The target is an ArsR family transcriptional regulator from unclassified Candidatus Bathyarchaeota.

Target sequence: MRTPLHTAIVELLAKNPSGLTDVEIYEKLKEQYEELSFNQLMKILLKLEINGIVRVTRYQKDTLKVELLTE

Starting antibody Fv, with each chain numbered sequentially: VH: QITLKESGPTLVKPTQTLTLTCTFSGFVGERTRVTDSWIRQPPGKALEWLASILTKTASENNPSLKSRLTVTKDTSKNQVVLTMTNMDPVDTATYYCARNLQDNSEYSISGVWGQGTLVTVSS VL: DIQMTQSPSSLSTSVGDRVTITCRASQGIDDDLAWYQQKPGKAPKLLIYAASNLESGVASRFSGSGSGTDFTFTISSLQPEDVATYFCQQTGSPPETFGQGTKLEIK

Here is the predicted structure of the unmutated complex.
């Protein structure tokens, strides 16, 4: 079985400590998860933010920046 | 408050290309992510998702129509445009645009649909 | 593609009655399920997102539950203005797909 999407997102962000945009995350994960949808990614990012795992901030007009929160 | 309006031709001949424009108005919050979609409903039938677009470079098209669909987004004009080639009478449907909003400040999701436009494909 | 099977296809009941509509997904979709109301000649209106979350401004008599493959939509006490067709939509895996609808009427 492939790594769960929420785990894959966290691992990707850990490799990019300055953060990634939501578009960058989508594009990078789509390579391994061809069935990945926008809605699925947005939902997972919201859950990760609610649980205090990531911070989501406005990056540009139509994109959001996502950073892994470390404690 | 967000509103959407579809515009374009209501009658198209078989083989022609359909172009529909969705124009958005209203405020989108600072931490709100937007996904725009086109959905159609043939008369008396179930809704069919056509495409979703996140940005100019990130989109998803229904595989059954993939070669016929192009969706583009212009955030400066608040517009999303659907282009569908080689129209056929079976493509007769009401075409809707819709906006899904994920508000990361309130941790909520909402959806807004346009009123729809009936496109008839007939000789 | 994930098929959404909705039941019943039509329902006729009385004002004040409890209404239950179900959707079954052909594959697990976690809670990626929305419920819509559509009146004749109008666009669908989102009522419930993520299986159980009521959209802002939607009356509290509407509710949803379920996860995985089996989902339920409920109107706790039917009102005359609730006459419509109701659809589920899975939003987790493209192509996004809709149930065939349940036409709700008052006796």
């Amino acid at each position: 079985m492939r790594t769960p999407l929420h785990t894959a997102i966290v691992e990707l962000l850990a490799k990019n400590p300055s953060g990634l945009t939501d578009v960058e995350i989508y594009e990078k994960l789509k390579e391994q998860y061809e069935e990945l949808s926008f809605n699925q990614l947005m939902k997972i990012l919201l859950k990760l933010e609610i649980n205090g795992i990531v911070r989501v901030t406005r990056y540009q007009k139509d994109t959001l920046k996502v950073e892994l929160l470390t404690e | 408050q967000i509103t959407l309006k579809e515009s374009g031709p209501t009658l198209v001949k078989p083989t022609q290309t359909l172009t529909l424009t969705c124009t958005f108005s209203g405020f989108v919050g600072e931490r709100t992510r937007v996904t725009d979609s086109w959905i159609r409903q043939p008369p008396g039938k179930a809704l069919e998702w056509l495409a979703s677009i996140l940005t100019k470079t990130a989109s998803e098209n229904n595989p059954s129509l993939k070669s016929r669909l192009t969706v583009t987004k212009d955030t400066s004009k608040n517009q999303v445009v659907l282009t569908m080639t080689n129209m056929d009478p079976v493509d007769t449907a009401t075409y809707y645009c819709a906006r899904n909003l994920q508000d990361n400040s309130e941790y909520s999701i909402s959806g807004v649909w346009g009123q729809g436009t009936l496109v008839t494909v007939s000789s | 593609d994930i098929q959404m099977t909705q039941s019943p296809s039509s329902l006729s009941t009385s004002v004040g009655d409890r209404v239950t509509i179900t959707c079954r997904a052909s594959q697990g979709i976690d809670d990626d399920l929305a419920w819509y109301q559509q009146k004749p000649g109008k666009a669908p209106k989102l009522l419930i997102y993520a299986a159980s979350n009521l959209e802002s401004g939607v009356a509290s008599r509407f509710s949803g539950s379920g996860s995985g493959t089996d989902f339920t939509f409920t109107i706790s006490s039917l009102q005359p203005e609730d006459v419509a067709t109701y659809f589920c939509q899975q939003t987790g895996s493209p192509p996004e797909t809709f149930g065939q609808g349940t036409k709700l009427e008052i006796k």

All structures here are computed, and each effect reflects how a predicted interface is rated, not a measurement.

## Mutant 1

What does heavy-chain A58→M, in CDR-H2, do to the starting design?

Prediction: The substitution is neutral in silico. Alanine only grazes target F38, whereas methionine lies against target V23, Y26 and F38. The added contact brings no clear advantage, so the starting design remains the template, the best design so far.

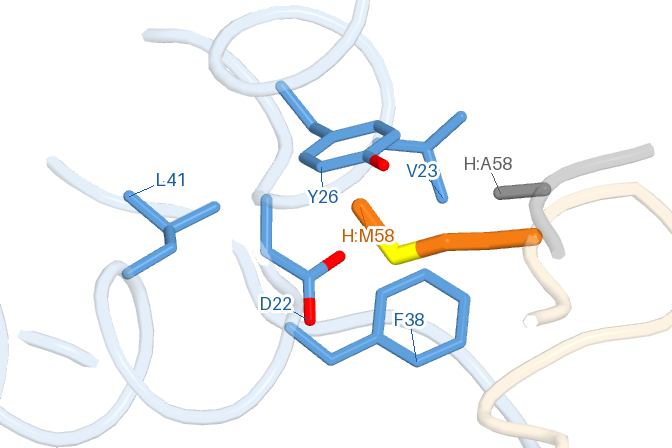
Heavy-chain A58→M near target V23, Y26 and F38, with the old side chain gray, the new one orange and target residues blue. Dashes in these pictures mark polar contacts in a single prediction; the description keeps to bonds found in a majority of the models.

## Mutant 2

How does heavy-chain E30→A + S52→T, spanning CDR-H1 and CDR-H2, compare with the template?

Prediction: The two rank about the same. Position 30 loses its backbone hydrogen bond to target R58, and position 52 no longer rests on target F38. New contacts elsewhere may compensate, including a salt bridge from heavy-chain K73 to target D62.

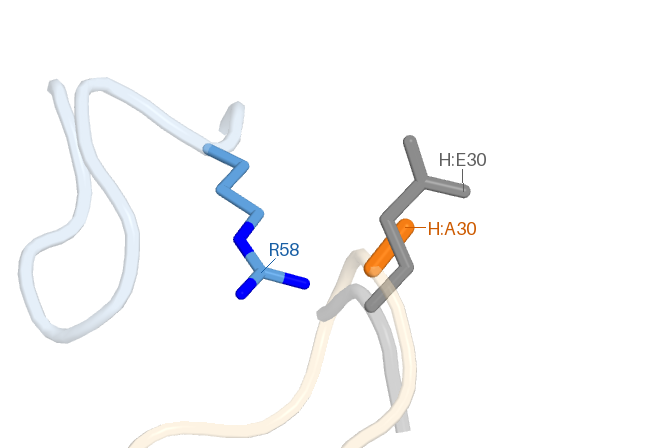
Heavy-chain E30→A beside target R58.

## Mutant 3

What is the effect of heavy-chain L54→E in CDR-H2?

Prediction: It is predicted to be deleterious and is dropped. Leucine sits against target F38, but the mutant cannot be placed reliably on the target, so its contacts are unknown. A plausible cause is the cost of putting a charged carboxylate beside a nonpolar ring.

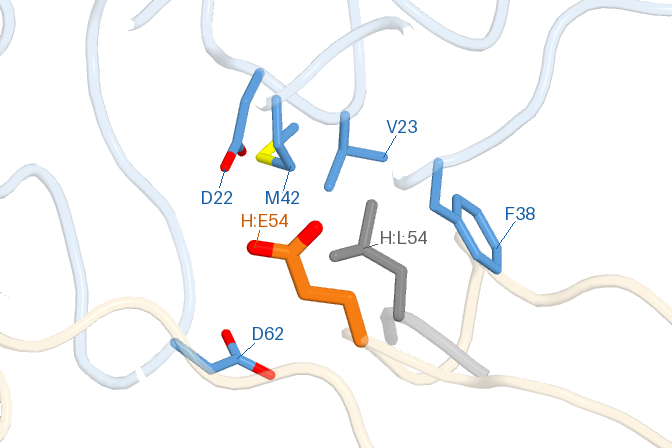
Heavy-chain L54→E, overlaid on the template's pose, near target D22, F38 and M42.

## Mutant 4

How does heavy-chain L54→I fare at the same site?

Prediction: It ranks level with the template, which stays. Isoleucine keeps leucine's contact with target F38, although light-chain G92 loses a backbone hydrogen bond to target S37. The site seems to accept different branching in a hydrophobic side chain.

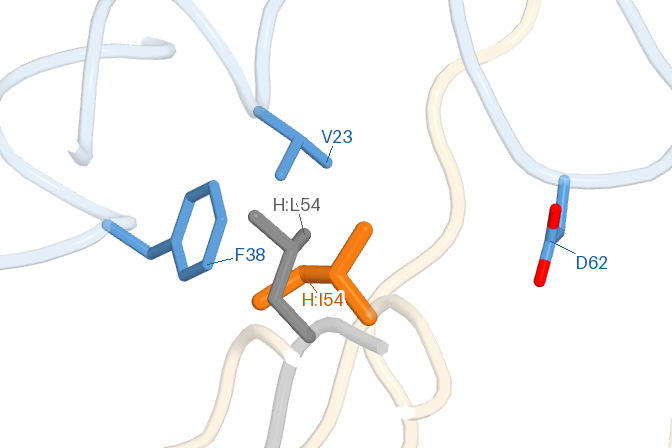
Heavy-chain L54→I with target V23, F38 and D62.

## Mutant 5

What follows from heavy-chain R33→S + T35→E, both in CDR-H1?

Prediction: Predicted affinity decreases, and the pair is set aside. In the template, R33 forms a salt bridge with target D22, hydrogen-bonds to the backbone of target D62 and lies against target M42 and L64, while T35 just brushes target F38. The mutant's binding geometry is uncertain. Losing the arginine, placing a charge near F38, or both could be responsible.

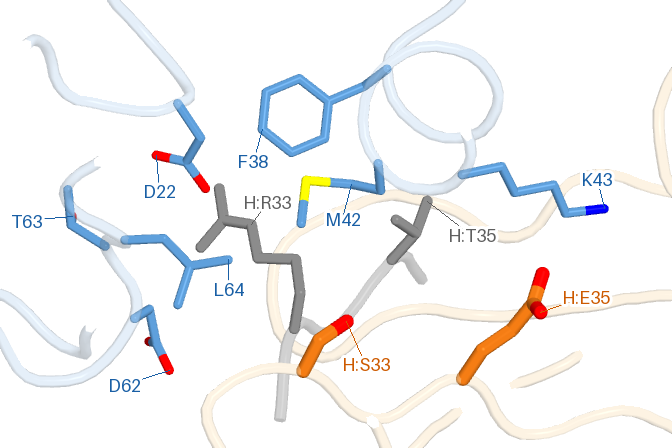
Heavy-chain R33→S + T35→E among target D22, F38, M42, D62 and L64.

## Mutant 6

Where does light-chain P94→L, in CDR-L3, rank?

Prediction: It ranks higher and becomes the template. Proline contacts only target S37, whereas leucine extends along target E35, L36 and S37 and makes a backbone-to-backbone hydrogen bond with E35. Proline has no amide hydrogen to donate, so the gain may come from the backbone as well as the larger side chain. Nearby, a backbone hydrogen bond to target S37 passes from light-chain G92 to T91.

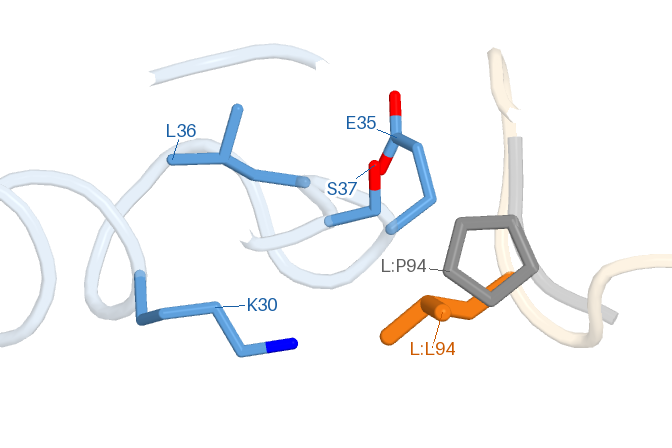
Light-chain P94→L alongside target E35, L36 and S37.

## Mutant 7

Does heavy-chain T57→H, in CDR-H2, alter predicted affinity?

Prediction: There is little change, and the template is kept. Threonine barely reaches target V23 and E27, and histidine finds no consistent partner. The position appears too peripheral for either side chain to contribute much.

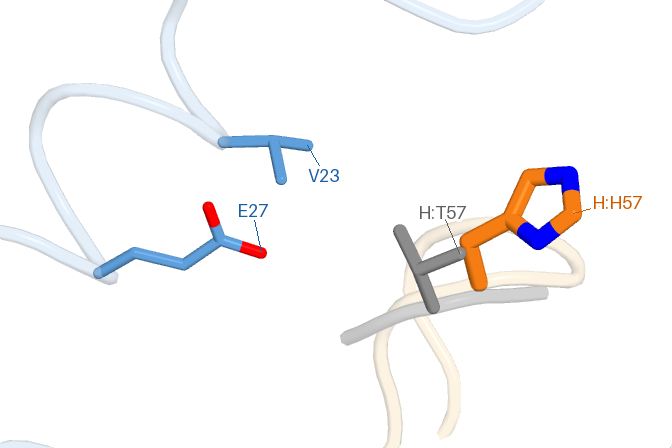
Heavy-chain T57→H near target V23 and E27.

## Mutant 8

How does heavy-chain E60→D + light-chain G92→E, in CDR-H2 and CDR-L3, perform?

Prediction: This mutant underperforms in silico and is not kept. Heavy-chain D60 retains the hydrogen bond to target Y26 and gains a salt bridge with target K30, but loses glutamate's packing against target S37 and F38 and its bond to the F38 backbone. Light-chain E92 hydrogen-bonds to target Q40, which glycine hardly touches. The shorter acid's retreat from F38 may be costly, but neither substitution is tested alone.

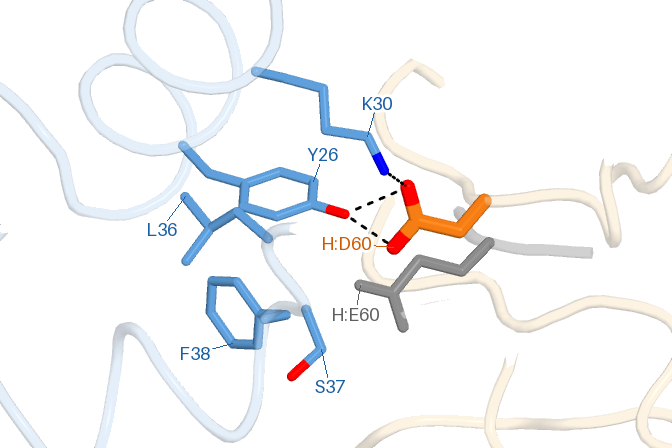
Heavy-chain E60→D with target Y26, K30, S37 and F38.

## Mutant 9

What happens with heavy-chain T35→V in CDR-H1?

Prediction: The substitution is predicted to be beneficial and joins the template. In the design carrying light-chain L94, threonine rests on target F38; valine contacts both F38 and M42. Exchanging a hydroxyl for a methyl barely alters size and probably suits this nonpolar patch better. Other contacts shift too, with heavy-chain N100 gaining a hydrogen bond to target N39 and heavy-chain T32 losing one to target R58.

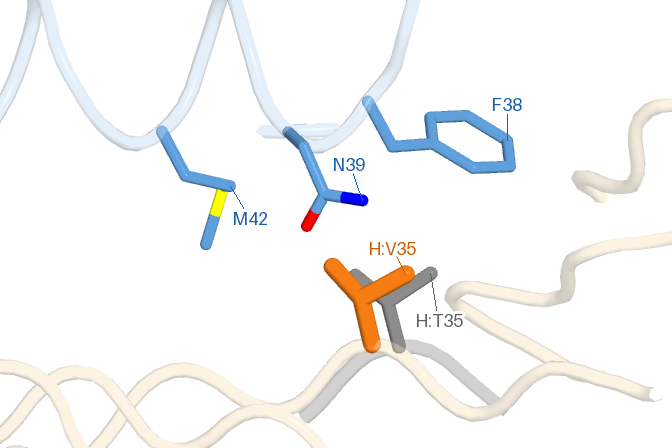
Heavy-chain T35→V facing target F38, N39 and M42.

## Mutant 10

How does predicted affinity respond to heavy-chain Q102→Y in CDR-H3?

Prediction: Predicted affinity increases greatly, making this the new template. Glutamine contacts target M42 and L46 and hydrogen-bonds to the M42 backbone. Tyrosine instead lies across target N39, M42 and K43, bonding to both the backbone and side chain of N39. A broad ring with a polar tip likely matches this helix face, which offers both nonpolar surface and hydrogen-bond partners. The gain comes despite some lost packing, such as heavy-chain Y107 against target L46.

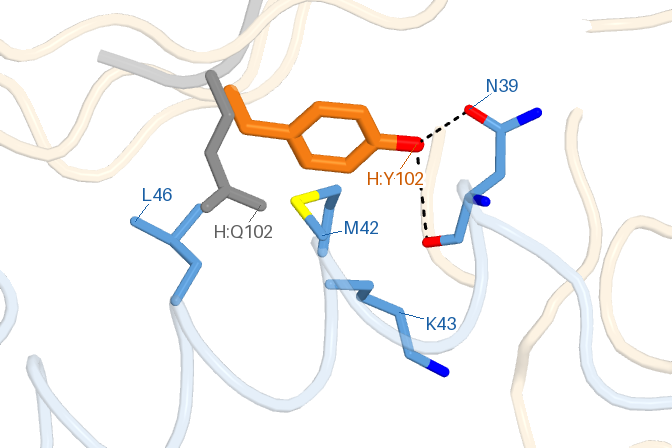
Heavy-chain Q102→Y against target N39, M42, K43 and L46.

## Mutant 11

What does heavy-chain E60→V do in CDR-H2?

Prediction: It is predicted to be neutral, and E60 stays. Valine gives up the hydrogen bonds to target Y26 and the F38 backbone but still presses against both aromatic residues. Those bonds therefore look dispensable here. Packing against F38, which aspartate loses in mutant 8, may matter more.

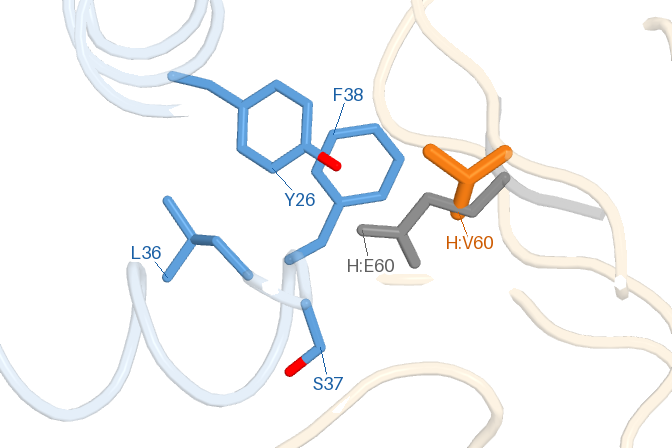
Heavy-chain E60→V beside target Y26, S37 and F38.

## Mutant 12

How does heavy-chain A58→N, also in CDR-H2, compare?

Prediction: It ranks alongside the template and is not adopted. Alanine now contacts target F38, and asparagine keeps that contact while adding a hydrogen bond to target E27. Such a bond may only replace one with water. Like methionine earlier, asparagine is accommodated without clear benefit.

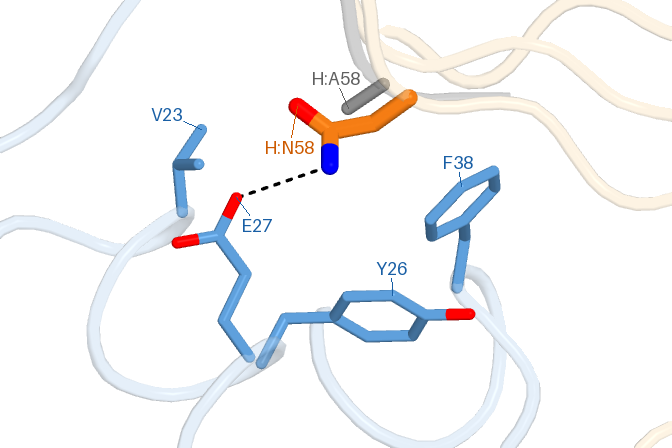
Heavy-chain A58→N with target V23, Y26, E27 and F38.

## Mutant 13

What is the outcome of light-chain D32→S in CDR-L1?

Prediction: Predicted affinity holds steady, so the template is unchanged. Aspartate's salt bridge with target K43 and hydrogen bond to target Q40 give way to a hydrogen bond from serine to K43. An uncharged polar partner for the lysine appears sufficient at this position.

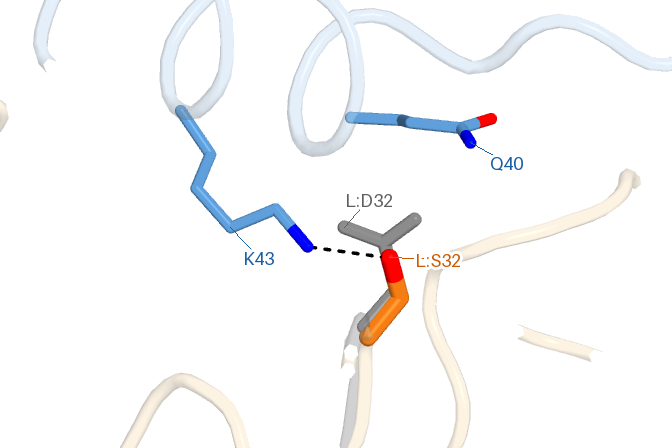
Light-chain D32→S near target Q40 and K43.

## Mutant 14

How does heavy-chain L54→I behave in the current template?

Prediction: It is again neutral in silico, and leucine is retained. Leucine now reaches target F38 and M42, while isoleucine contacts only F38. Hydrophobic contact with the aromatic ring seems to be enough in either background.

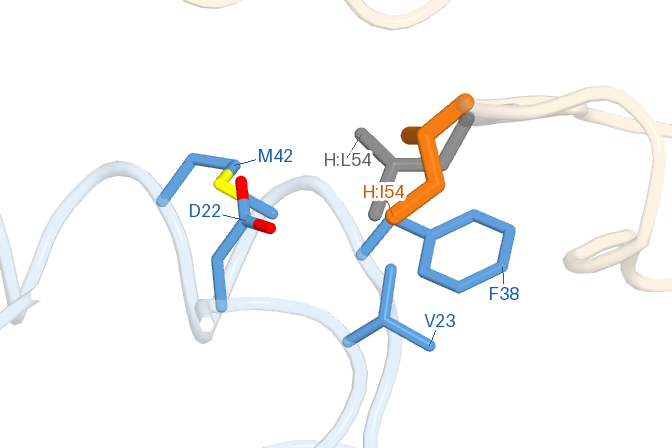
Heavy-chain L54→I among target D22, V23, F38 and M42.

## Mutant 15

Does light-chain G92→S, in CDR-L3, shift the ranking?

Prediction: The ranking hardly moves, and glycine stays. Serine preserves the backbone hydrogen bond to target Q40 and adds one from its hydroxyl. A small side chain apparently fits, although this does not settle whether the larger, charged glutamate contributes to the decline in mutant 8.

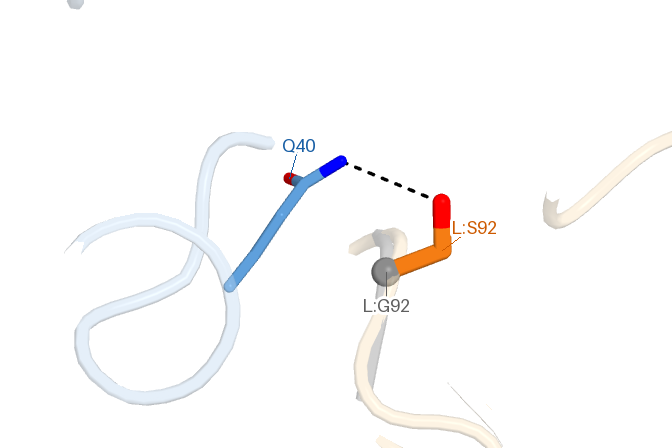
Light-chain G92→S beside target Q40.

## Mutant 16

What results from heavy-chain L54→Q + Y102→L, in CDR-H2 and CDR-H3?

Prediction: The pair ranks far lower and is discarded. Q54 still meets target F38 and gains a hydrogen bond to target D22, but loses contact with M42. L102 lies against target M42 and L46, without tyrosine's hydrogen bonds to N39 or its packing against N39 and K43. Mutant 10 makes the missing tyrosine a likely cause, though a polar residue at position 54 may add to the cost.

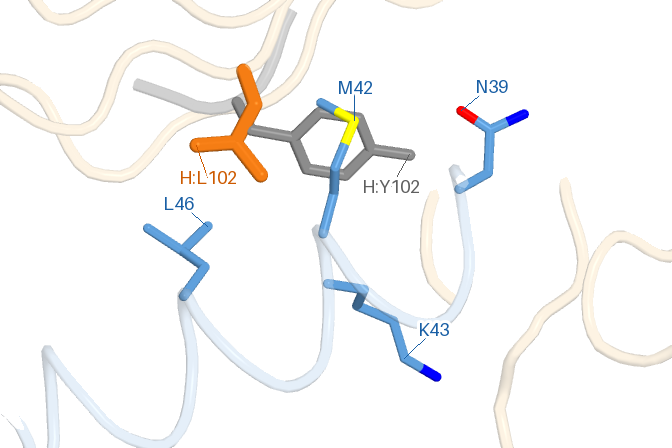
Heavy-chain Y102→L with target N39, M42, K43 and L46.

## Mutant 17

How does heavy-chain N104→F + Y107→G, both in CDR-H3, fare?

Prediction: It outperforms the template in silico, and both substitutions are carried forward. Asparagine touches target L46 and hydrogen-bonds to target E49. Phenylalanine forgoes that bond and settles among target L45, L46, E49, V56 and L64. At position 107, tyrosine's contact with target I50 dwindles to almost nothing with glycine. Covering the largely hydrophobic surface between helix and strands is a plausible source of the gain, but neither substitution is isolated.

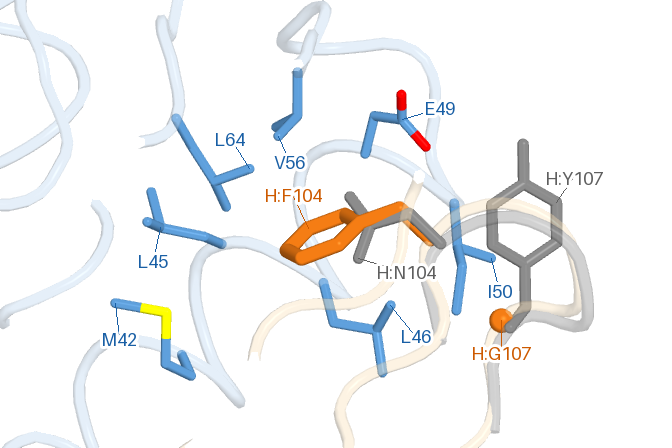
Heavy-chain N104→F + Y107→G among target L45, L46, E49, I50, V56 and L64.

## Mutant 18

What effect does heavy-chain G107→E have in CDR-H3?

Prediction: It is predicted to be neutral, leaving the template as it is. Glycine only skims target L46 and I50, while glutamate restores packing against I50. This suggests that neither that contact nor glycine's flexibility is decisive.

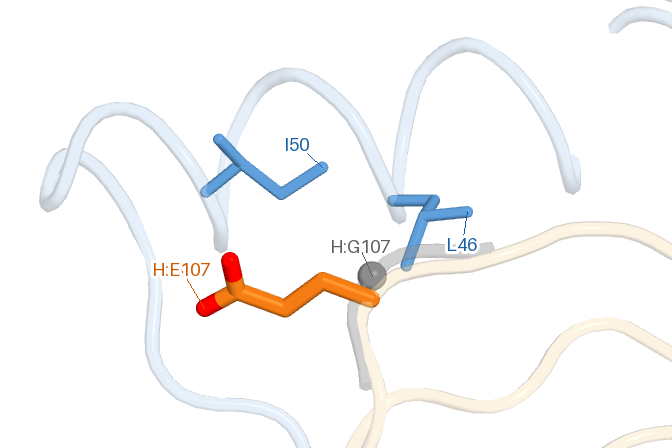
Heavy-chain G107→E near target L46 and I50.

## The highest-ranked design

Mutant 17 is the best design overall and ranks far higher than the start, with a confidently predicted interface. It carries heavy-chain T35→V + Q102→Y + N104→F + Y107→G and light-chain P94→L.

Final sequence: VH: QITLKESGPTLVKPTQTLTLTCTFSGFVGERTRVVDSWIRQPPGKALEWLASILTKTASENNPSLKSRLTVTKDTSKNQVVLTMTNMDPVDTATYYCARNLYDFSEGSISGVWGQGTLVTVSS VL: DIQMTQSPSSLSTSVGDRVTITCRASQGIDDDLAWYQQKPGKAPKLLIYAASNLESGVASRFSGSGSGTDFTFTISSLQPEDVATYFCQQTGSLPETFGQGTKLEIK

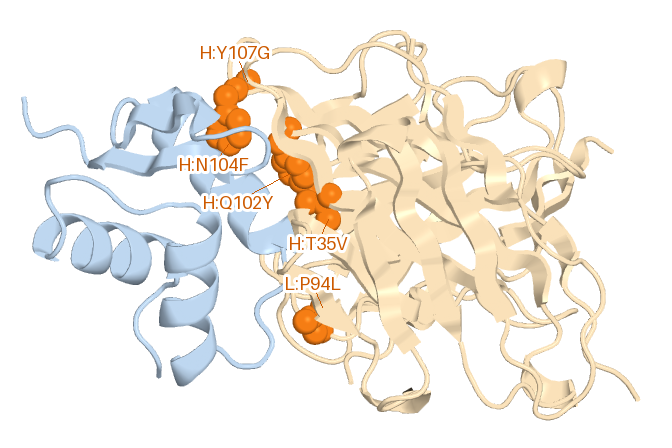
The whole final complex, with the target pale blue, the binder pale orange and side chains that differ from the start as orange spheres.

## What this target wants from a binder

The predictions favor hydrophobic and aromatic coverage of the target's helical surface from F38 to E49. The clearest preference is for tyrosine at heavy-chain 102, where it both packs against the helix and hydrogen-bonds to target N39. Phenylalanine at heavy-chain 104, introduced together with glycine at 107, extends that coverage to target V56 and L64. Around target F38, the favored heavy-chain residues are valine at 35, leucine or isoleucine at 54, and a side chain at 60 that packs against both target Y26 and F38, as glutamate and valine do.

Toward the edges, the models favor leucine over proline at light-chain 94, where the backbone can pair with target E35. They also support keeping heavy-chain R33 near target D22 and D62, although its contribution is never tested alone. Light-chain 32 can meet target K43 with either aspartate or serine.

The predictions argue against acidic residues at heavy-chain 54 and possibly 35, and against giving up heavy-chain Y102. The combination of heavy-chain D60 and light-chain E92 is also disfavored. Extra contacts from heavy-chain 58 or 107, or from serine at light-chain 92, leave predicted affinity much the same, so matching the chemistry of the central surface appears to matter more than simply touching more of the target.